Interface mutations in a minibinder against a Halobaculum helix-turn-helix protein

A leucine on a β-strand, with a helix to one side and a short loop further along the chain, marked the middle of the site examined here. The target was a predicted DNA-binding protein from Halobaculum that contains a helix-turn-helix domain, and the binder was an 80-residue miniprotein. All structures and changes in binding were computed, and none was measured experimentally.

Target sequence: MARARLNVTLPEDVWAGVVTRSHPDATLSVLSVLPTDRGGVALLALRGDDAPAIVRDIDTADGVEEVELQRAAEDVREAIVRVETTDPRLLLPLRDSRLPVEYPVEITDGTAGLTVAGSRDRLSTFATALETMGMSYTVEYVHDALDAEDLLTDGQRELLAAAIRAGYYDTPRETTLTELAEQQEIAKSTASERLHRAEGKVIKRFAEDTLDIDPGRSPLTPRRNG

Starting binder sequence: SKRKKIFFDALELDNGKKFMLQINLEFSEENENKADIKVFIVSSEGSETFYTSVNEADFDSDDDAVEYIKEKVKEWLESR

Modelled complex:
Amino acid sequence: MARARLNVTLPEDVWAGVVTRSHPDATLSVLSVLPTDRGGVALLALRGDDAPAIVRDIDTADGVEEVELQRAAEDVREAIVRVETTDPRLLLPLRDSRLPVEYPVEITDGTAGLTVAGSRDRLSTFATALETMGMSYTVEYVHDALDAEDLLTDGQRELLAAAIRAGYYDTPRETTLTELAEQQEIAKSTASERLHRAEGKVIKRFAEDTLDIDPGRSPLTPRRNG
Amino acid sequence: SKRKKIFFDALELDNGKKFMLQINLEFSEENENKADIKVFIVSSEGSETFYTSVNEADFDSDDDAVEYIKEKVKEWLESR
């Protein structure tokens, strides 16, 4: 299983794209979508300098059948609306690829940010479906969910969790390595080696993924691809 | 129904409290200028409904009609 973050450019004829391009300060957050025989019903949270104008533009857009105002913030810069649409453009390829999407889906300036999880084959099928529908996209990242869980062995994960809970990584420390090893019923040398390996894997992964630091080649861990 | 108009706007009371409005006009088939009006008054807590009517011929534009309706809603909210 993999988890991917994509930025999808909505075509000019898609109402969510039209509205957000007309209001470049605005964000539409899709909170949920219910498929219907005519298209779909979406619950949207919107933010912008002029929320009433954004709602008006949604209501008059091609592919929007009905808008119902649900809630509004006291500054009238945020609102929640229910939208009935015949054009839930992104819903069809997601459903056809059987890819669950993480909500909210945020749309700004005609671009939808999607986080989806599935097999690499299903992610590839989804990307092809987007291209077939005329939607360009960029991939921000793809993380293998099994790689994230497999970064540490079960023993490394268990010992690291116990160390955190016992305050081993606090300043000042609330336990010692000897006490931790005794609690875990392992030799101190085993605890030391296991923690060092776990720490190394976590630190190198964080440095590469978040800090953009190249940790060098590991015999067991491939270098990050671009 | 064949002839409807829907407007979205905002309203501020004298005490500074603000609402968003959904203003639904449904026009009579017998008198094309007469409309029954349902206003949804929406805040962070939910919505409530105000009813009135207008004759669209009394106004120069939709904007003028909407401003009139907003004043009626404001009067109603502040009177209670």
């Amino acid at each position: 299983m993999a988890r991917a973050r994509l930025n999808v450019t909505l075509p000019e004829d898609v109402w969510a794209g039209v509205v957000t391009r007309s209001h470049p300060d605005a964000t539409l957050s899709v909170l949920s979508v219910l498929p219907t025989d005519r298209g779909g019903v979406a619950l949207l949270a919107l933010r912008g300098d002029d929320a009433p104008a954004i709602v008006r533009d949604i209501d008059t857009a091609d592919g929007v059948e009905e808008v119902e105002l649900q809630r509004a913030a006291e500054d009238v810069r945020e609102a929640i609306v229910r939208v009935e649409t015949t054009d839930p453009r992104l819903l069809l390829p997601l459903r056809d690829s059987r890819l669950p999407v993480e909500y909210p889906v945020e749309i700004t300036d005609g671009t939808a940010g999607l986080t989806v999880a599935g097999s690499r084959d299903r992610l590839s099928t989804f990307a092809t479906a987007l291209e077939t529908m005329g939607m360009s996209y960029t991939v921000e990242y793809v993380h293998d969910a099994l790689d994230a869980e497999d970064l540490l062995t079960d023993g490394q994960r268990e010992l690291l969790a116990a160390a955190i809970r016992a305050g081993y990584y606090d300043t000042p420390r609330e336990t010692t390595l000897t006490e931790l090893a005794e609690q875990q019923e392992i030799a101190k040398s085993t605890a030391s080696e296991r923690l060092h390996r776990a720490e190394g894997k976590v630190i190198k992964r964080f440095a590469e993924d978040t800090l953009d630091i190249d940790p060098g080649r590991s015999p067991l861990t491939p270098r990050r691809n671009g | 129904s064949k002839r409807k108009k829907i407007f979205f706007d905002a309203l501020e009371l004298d005490n500074g409290k603000k609402f968003m409005l959904q203003i639904n006009l449904e026009f009579s088939e017998e008198n094309e200028n007469k409309a029954d009006i349902k206003v949804f008054i929406v805040s962070s807590e939910g919505s409530e409904t105000f009813y009135t009517s207008v004759n669209e011929a009394d106004f120069d534009s939709d904007d003028d009609a909407v401003e009139y309706i907003k004043e009626k809603v404001k009067e109603w909210l502040e009177s209670r």

In the starting model, Phe8 on the binder's first strand lay against target Val55, Arg56, Asp59 and Val67. On the second strand, Lys18 rested on target Val76, Met20 filled a nonpolar patch between the target's helix and loop, and Gln22 hydrogen-bonded to the backbone of the central leucine, target Leu69. Val42 on the third strand met target Leu69 and Arg71, and Ser44 in the following loop paired its backbone with that of target Ala72. Each candidate was made by mutating the best design so far and was compared with it.

The first candidate combined Ala10→Met, Gln22→Met and Ser43→Tyr, and was predicted to bind far more weakly. It could not be placed reliably on the target. The mutations removed the amide that bonded to target Leu69 and enlarged two small residues near the target's loop. Either change could have been responsible, and the starting design was retained.

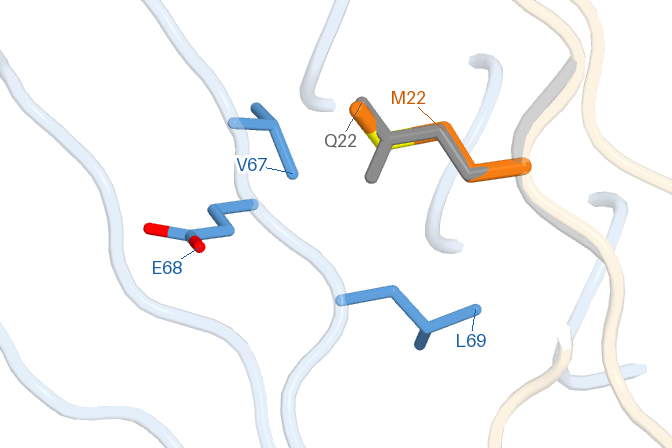
Gln22→Met is overlaid on the earlier pose, with the old side chain gray, the new one orange, and target Val67, Glu68 and Leu69 blue. Here and below, any dashes link polar atoms that lie close in one sampled model; the text goes by what most predictions agree on, which may be fewer bonds.

Ser44→Pro, in the loop after the third strand, raised predicted affinity. The backbone bond from this position to target Ala72 gave way to one with target Arg71, and the proline lay against target Ala72, Ala73 and Glu74, although binder Met20 lost contact with target Ala51. Proline restricts the backbone and may have favored a loop shape suited to this surface. This candidate became the best design so far.

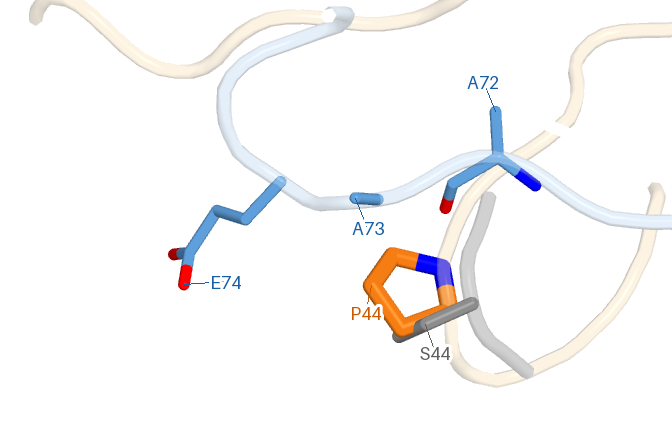
Ser44→Pro is shown beside target Ala72, Ala73 and Glu74.

Pro44→Ala left predicted affinity about the same. Alanine gave up the ring's packing against the target's loop, but kept the backbone bond to target Arg71 and restored the one to Ala72. Proline and alanine shared the Arg71 bond that serine lacked, suggesting that backbone placement mattered more than the ring itself. Pro44 was kept.

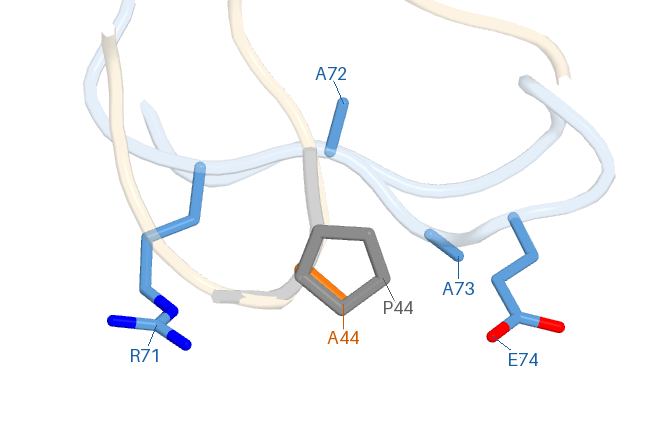
Pro44→Ala is shown with target Arg71 through Glu74.

With Leu21→Phe, on the second strand, the binder was predicted to bind far more weakly. Both side chains only grazed target Leu69, so their direct contacts did not explain the loss. Binder Glu45 did come close to the like charge of target Glu74, possibly because the larger ring disturbed the binder's own packing. Leucine stayed.

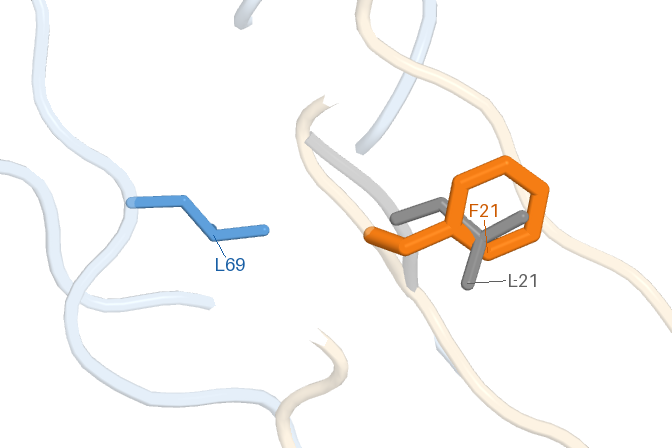
Leu21→Phe is shown near target Leu69.

Asp9→Ile, on the first strand, made no appreciable difference to predicted binding and was not adopted. Aspartate had skimmed target Pro52 and Arg56, and isoleucine skimmed only Pro52. Binder Phe8 and Met20 exchanged some contacts for others, with no evident net benefit. Side chains alternate sides along a strand, so position 9 probably pointed away from the surface that Phe8 engaged.

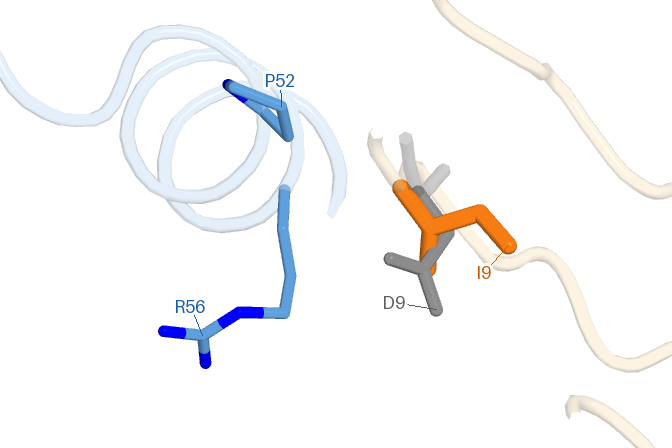
Asp9→Ile is shown with target Pro52 and Arg56.

A candidate carrying Phe8→Asp, Phe19→Val and Ser43→Val had far lower predicted affinity and was set aside. No dependable bound arrangement emerged. Phe8 had covered target Val55, Arg56, Asp59, Val67 and Leu69, whereas the other two residues had been marginal. A carboxylate would plausibly be unwelcome among those nonpolar groups and beside target Asp59, though its effect was not isolated.

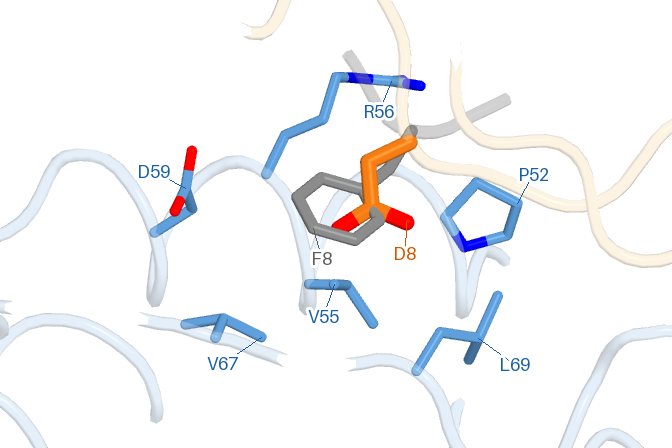
Phe8→Asp is superimposed on the earlier pose among target Val55, Arg56, Asp59 and Val67.

Together, Phe8→Val, Met20→Ile and Gln22→Ile were expected to hurt binding severely, and none was kept. The binder's position became uncertain. All three replacements were nonpolar, but short, branched side chains might not have reproduced the reach of Phe8 and Met20 toward the target's helix, and isoleucine could not supply glutamine's hydrogen bond to target Leu69.

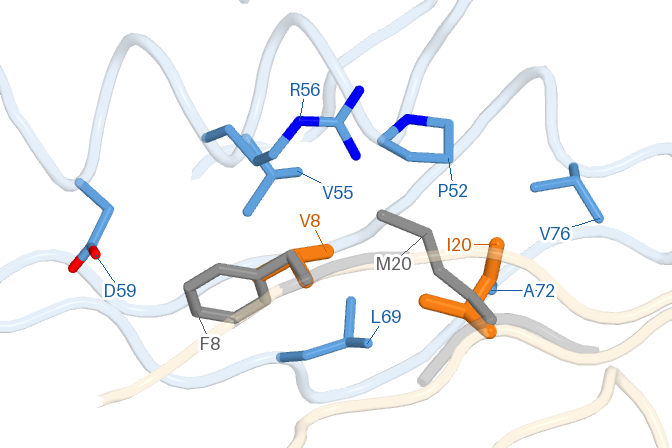
Phe8→Val and Met20→Ile are overlaid on the earlier pose near target Pro52, Val55, Leu69 and Val76.

The combination of Phe8→Asn, Asp9→Leu and Gln22→Ser was predicted to bind much more weakly and was dropped. Its modelled complex was too uncertain for new contacts to be read. A small polar amide had replaced the ring against the target's helix, and serine was probably too short to reach the backbone of target Leu69. The cost of each could not be separated.

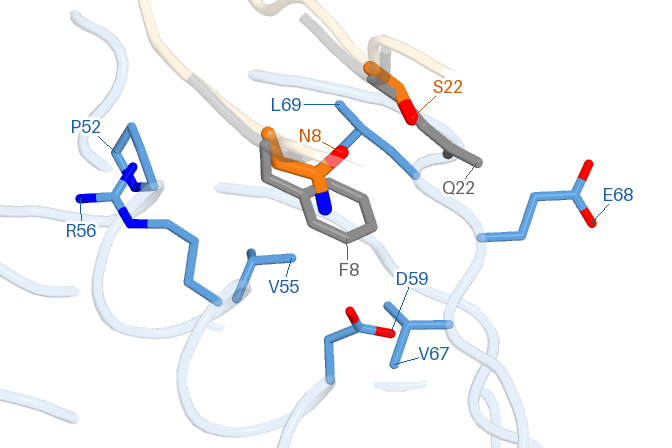
Phe8→Asn and Gln22→Ser are placed on the earlier pose beside target Val55, Arg56, Val67 and Leu69.

For Phe8→Asp with Asp9→Phe and Lys18→Tyr, predicted affinity was far lower, and no convincing complex formed in the model. The mutations altered both the ring on the target's helix and the lysine on target Val76. An aromatic residue one position along did not rescue the candidate, consistent with position 9 facing elsewhere. The best design so far was unchanged.

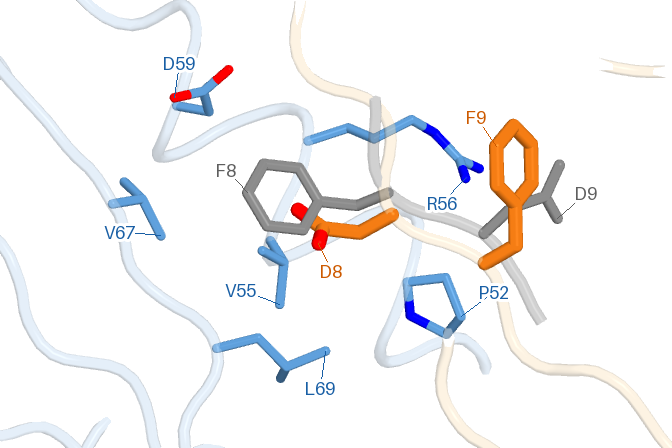
Phe8→Asp and Asp9→Phe are overlaid on the earlier pose with target Pro52, Val55, Arg56 and Asp59.

Met20→Ile alone lowered predicted affinity sharply. Methionine had contacted target Pro52, Val55, Leu69, Ala72 and Val76, bridging helix, strand and loop, while the isoleucine variant had no reliable placement. Because the two residues are similar in size and both nonpolar, shape was the likely cause. A flexible, unbranched chain can extend into a recess that a side chain branched near the backbone cannot. Met20 was retained.

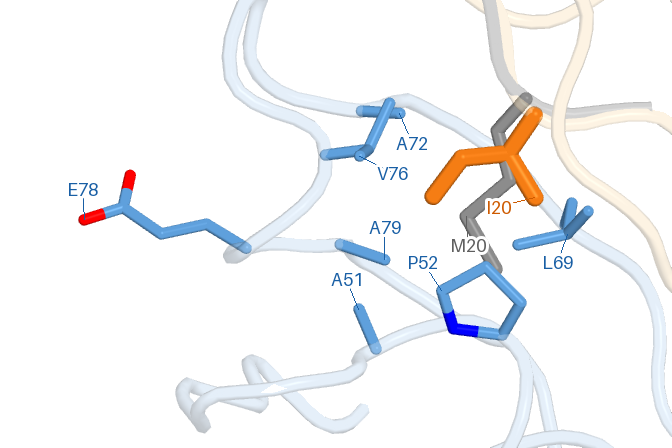
Met20→Ile is shown among target Ala51, Pro52, Leu69, Ala72 and Val76.

The Ile6→Arg candidate was predicted to bind more tightly. Isoleucine, on the first strand, had scarcely reached target Asp59. Arginine lay against that residue and formed salt bridges with both it and target Glu66. Its length and positive charge appeared well matched to this acidic rim of the site, and Arg6 was carried forward with Pro44.

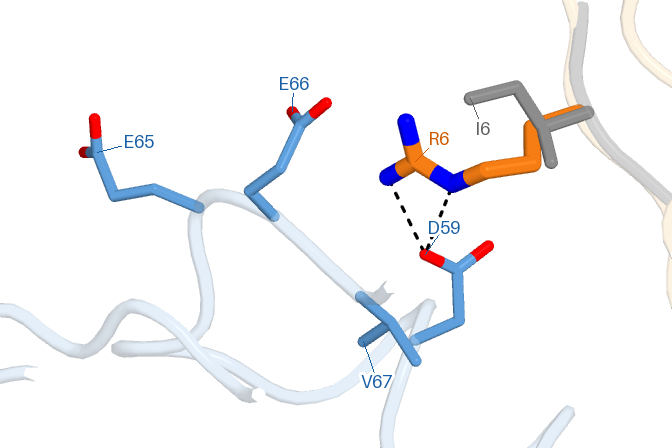
Ile6→Arg is shown with target Asp59, Glu65, Glu66 and Val67.

Gln22→Asp, Ser47→Lys and Lys72→Glu jointly gave higher predicted affinity. Asp22 lost the hydrogen bond to target Leu69 and only brushed that residue. Lys47, on the fourth strand, formed a salt bridge with target Glu68 where serine had made no lasting contact, and binder position 72, in a helix, had no steady contact before or after. Elsewhere, binder Arg6 traded its bridge to target Glu66 for a bond to the backbone of target Val67, and binder Ala10 settled against target Val76. Phe8 gained packing on target Pro52 while losing its contact with target Val67 and its backbone bond to target Arg56. The new salt bridge was a plausible contributor, but no mutation was tested alone. All three entered the best design so far.

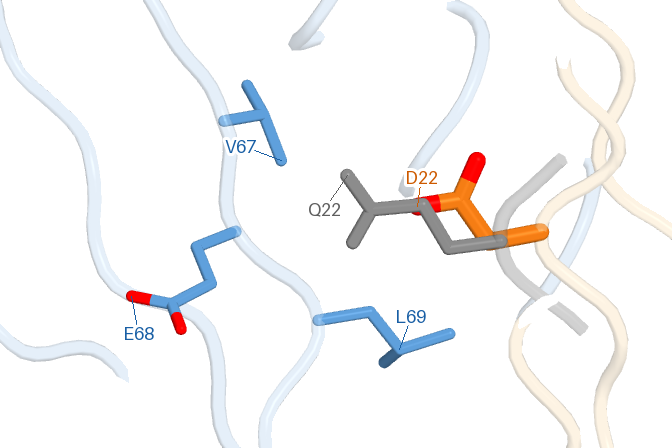
Gln22→Asp is shown beside target Val67, Glu68 and Leu69.

Asp9→Leu was expected to neither help nor hurt. Leucine, like aspartate, made only glancing contact with target Pro52, and the rest of the interface was unaltered. The added nonpolar surface apparently found little to cover, and Asp9 remained.

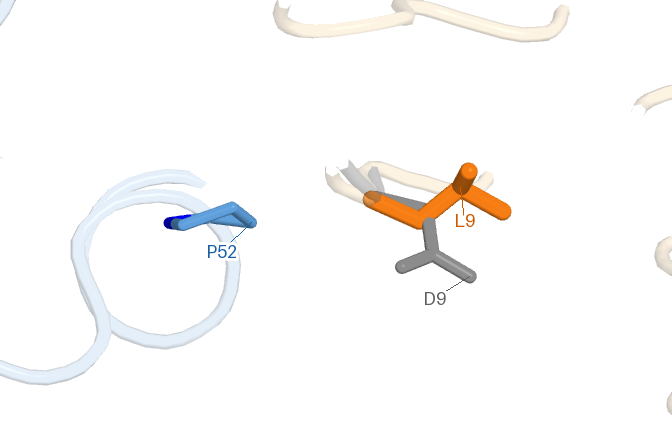
Asp9→Leu is shown near target Pro52.

Asp9→Ile, now in the design containing Arg6 and Lys47, gave essentially unchanged predicted affinity and was not kept. Both residues stayed at the fringe of target Pro52. Neither charge nor branching seemed to matter much at this position.

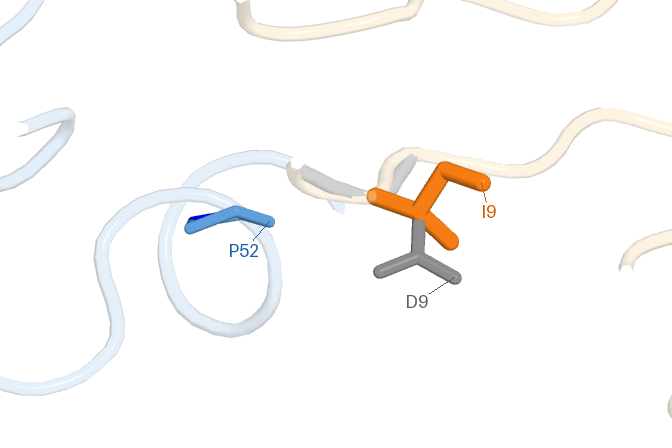
Asp9→Ile is shown near target Pro52.

After Phe40→Leu, on the third strand, the binder was predicted to bind about as tightly as before. Phenylalanine had no persistent target contact, and leucine just reached target Leu69. Backbone bonds from binder Ser43 to target Ala72 and from binder Glu45 to target Arg71 disappeared without a clear penalty, suggesting that they were not essential. Phe40 was left in place.

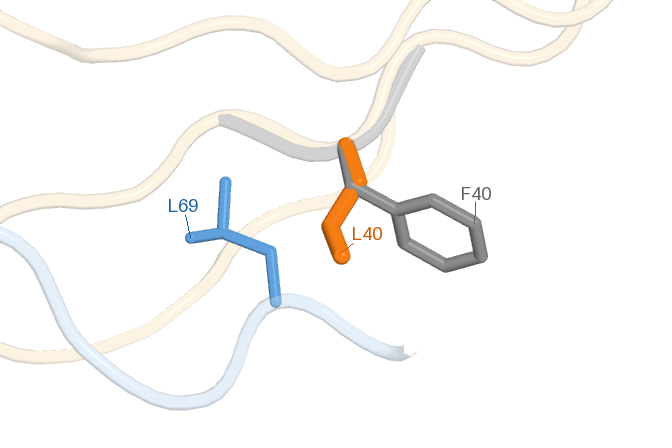
Phe40→Leu is shown with target Leu69.

Val42→Ser, further along that strand, caused a large fall in predicted affinity. Valine had rested against target Leu69, Arg71 and Ala72, whereas serine met only Leu69. The backbone bond from binder Glu45 to target Arg71 was also lost, but the preceding candidate had tolerated that. Reduced nonpolar packing was therefore the likelier explanation, perhaps along with serine's weaker preference for strands. Valine was kept.

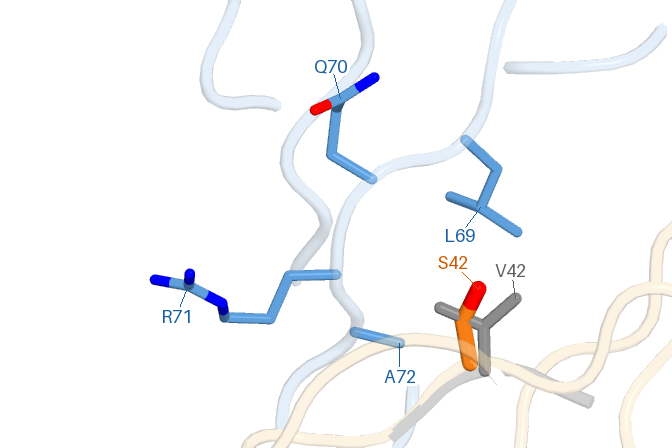
Val42→Ser is shown against target Leu69 through Ala72.

Phe8→Lys, Ala10→Leu and Phe19→Tyr were together predicted to weaken binding greatly and were discarded. The model gave no trustworthy docking arrangement. Lysine replaced the ring on target Pro52 and Val55 with a positive charge near target Arg56, and leucine may have crowded target Val76 where alanine had fitted. Neither explanation was tested separately.

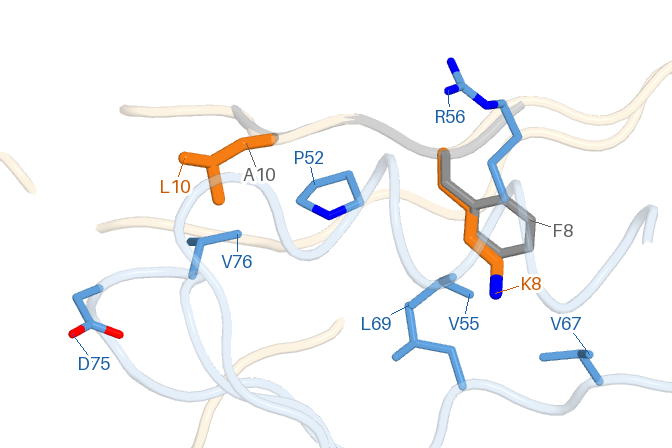
Phe8→Lys and Ala10→Leu are superimposed on the earlier pose near target Pro52, Val55, Arg56 and Val76.

Lys18→Tyr, on the second strand, gave much lower predicted affinity and was not adopted. Tyrosine touched target Glu74 and Asp75 as well as the original partner, Val76. However, binder Ala10 and Met20 both lost contact with target Val76, and Phe8 lost target Pro52. The ring may have wedged the central residues away from the target, and removing a positive charge beside an acidic loop may have added to the cost.

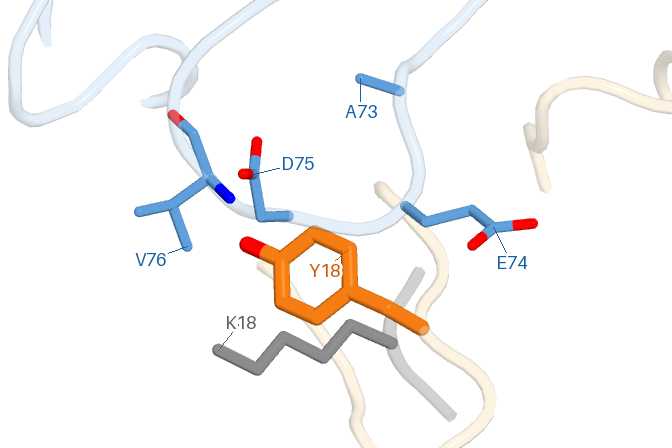
Lys18→Tyr is shown beside target Ala73, Glu74, Asp75 and Val76.

The best design overall carried Ile6→Arg, Gln22→Asp, Ser44→Pro, Ser47→Lys and Lys72→Glu. It was predicted to bind far more tightly than the starting design, and its interface was modelled with confidence.

Final binder sequence: SKRKKRFFDALELDNGKKFMLDINLEFSEENENKADIKVFIVSPEGKETFYTSVNEADFDSDDDAVEYIKEEVKEWLESR

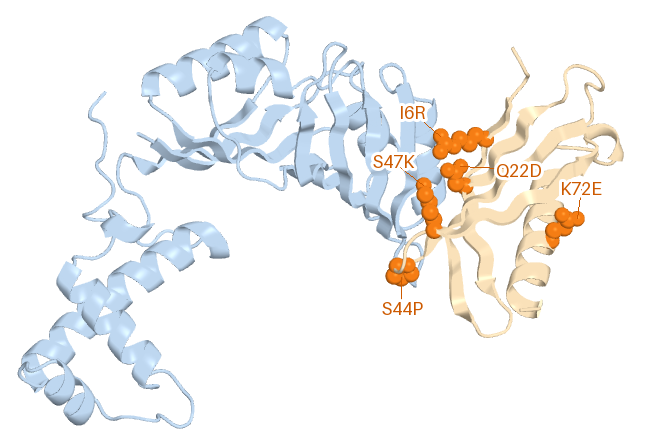
The final complex is shown with the target pale blue, the binder pale orange, and the side chains that differ from the start as orange spheres.

Overall, the predictions favored a closely fitted nonpolar center. Its best-supported members were a flexible methionine at binder position 20, between target Pro52, Leu69 and Val76, and valine at position 42, against target Leu69, Arg71 and Ala72. Phenylalanine at position 8 also appeared important against the target's helix, although it was only ever replaced alongside other mutations. At position 44, proline or alanine was preferred to serine, each with a backbone bond to target Arg71.

Around that center, the predictions favored long, positive side chains: Arg6 facing target Asp59, Lys18 on target Val76 beside the acidic loop residues and, as part of a combined change, Lys47 facing target Glu68. The substitutions tried alone at positions 9 and 40 made little difference, and the hydrogen bond from position 22 could be given up in that same combined change. The choices predicted to be worth avoiding were isoleucine at 20, serine at 42, bulky aromatic residues at 18 or 21, and probably small, polar or charged residues at 8.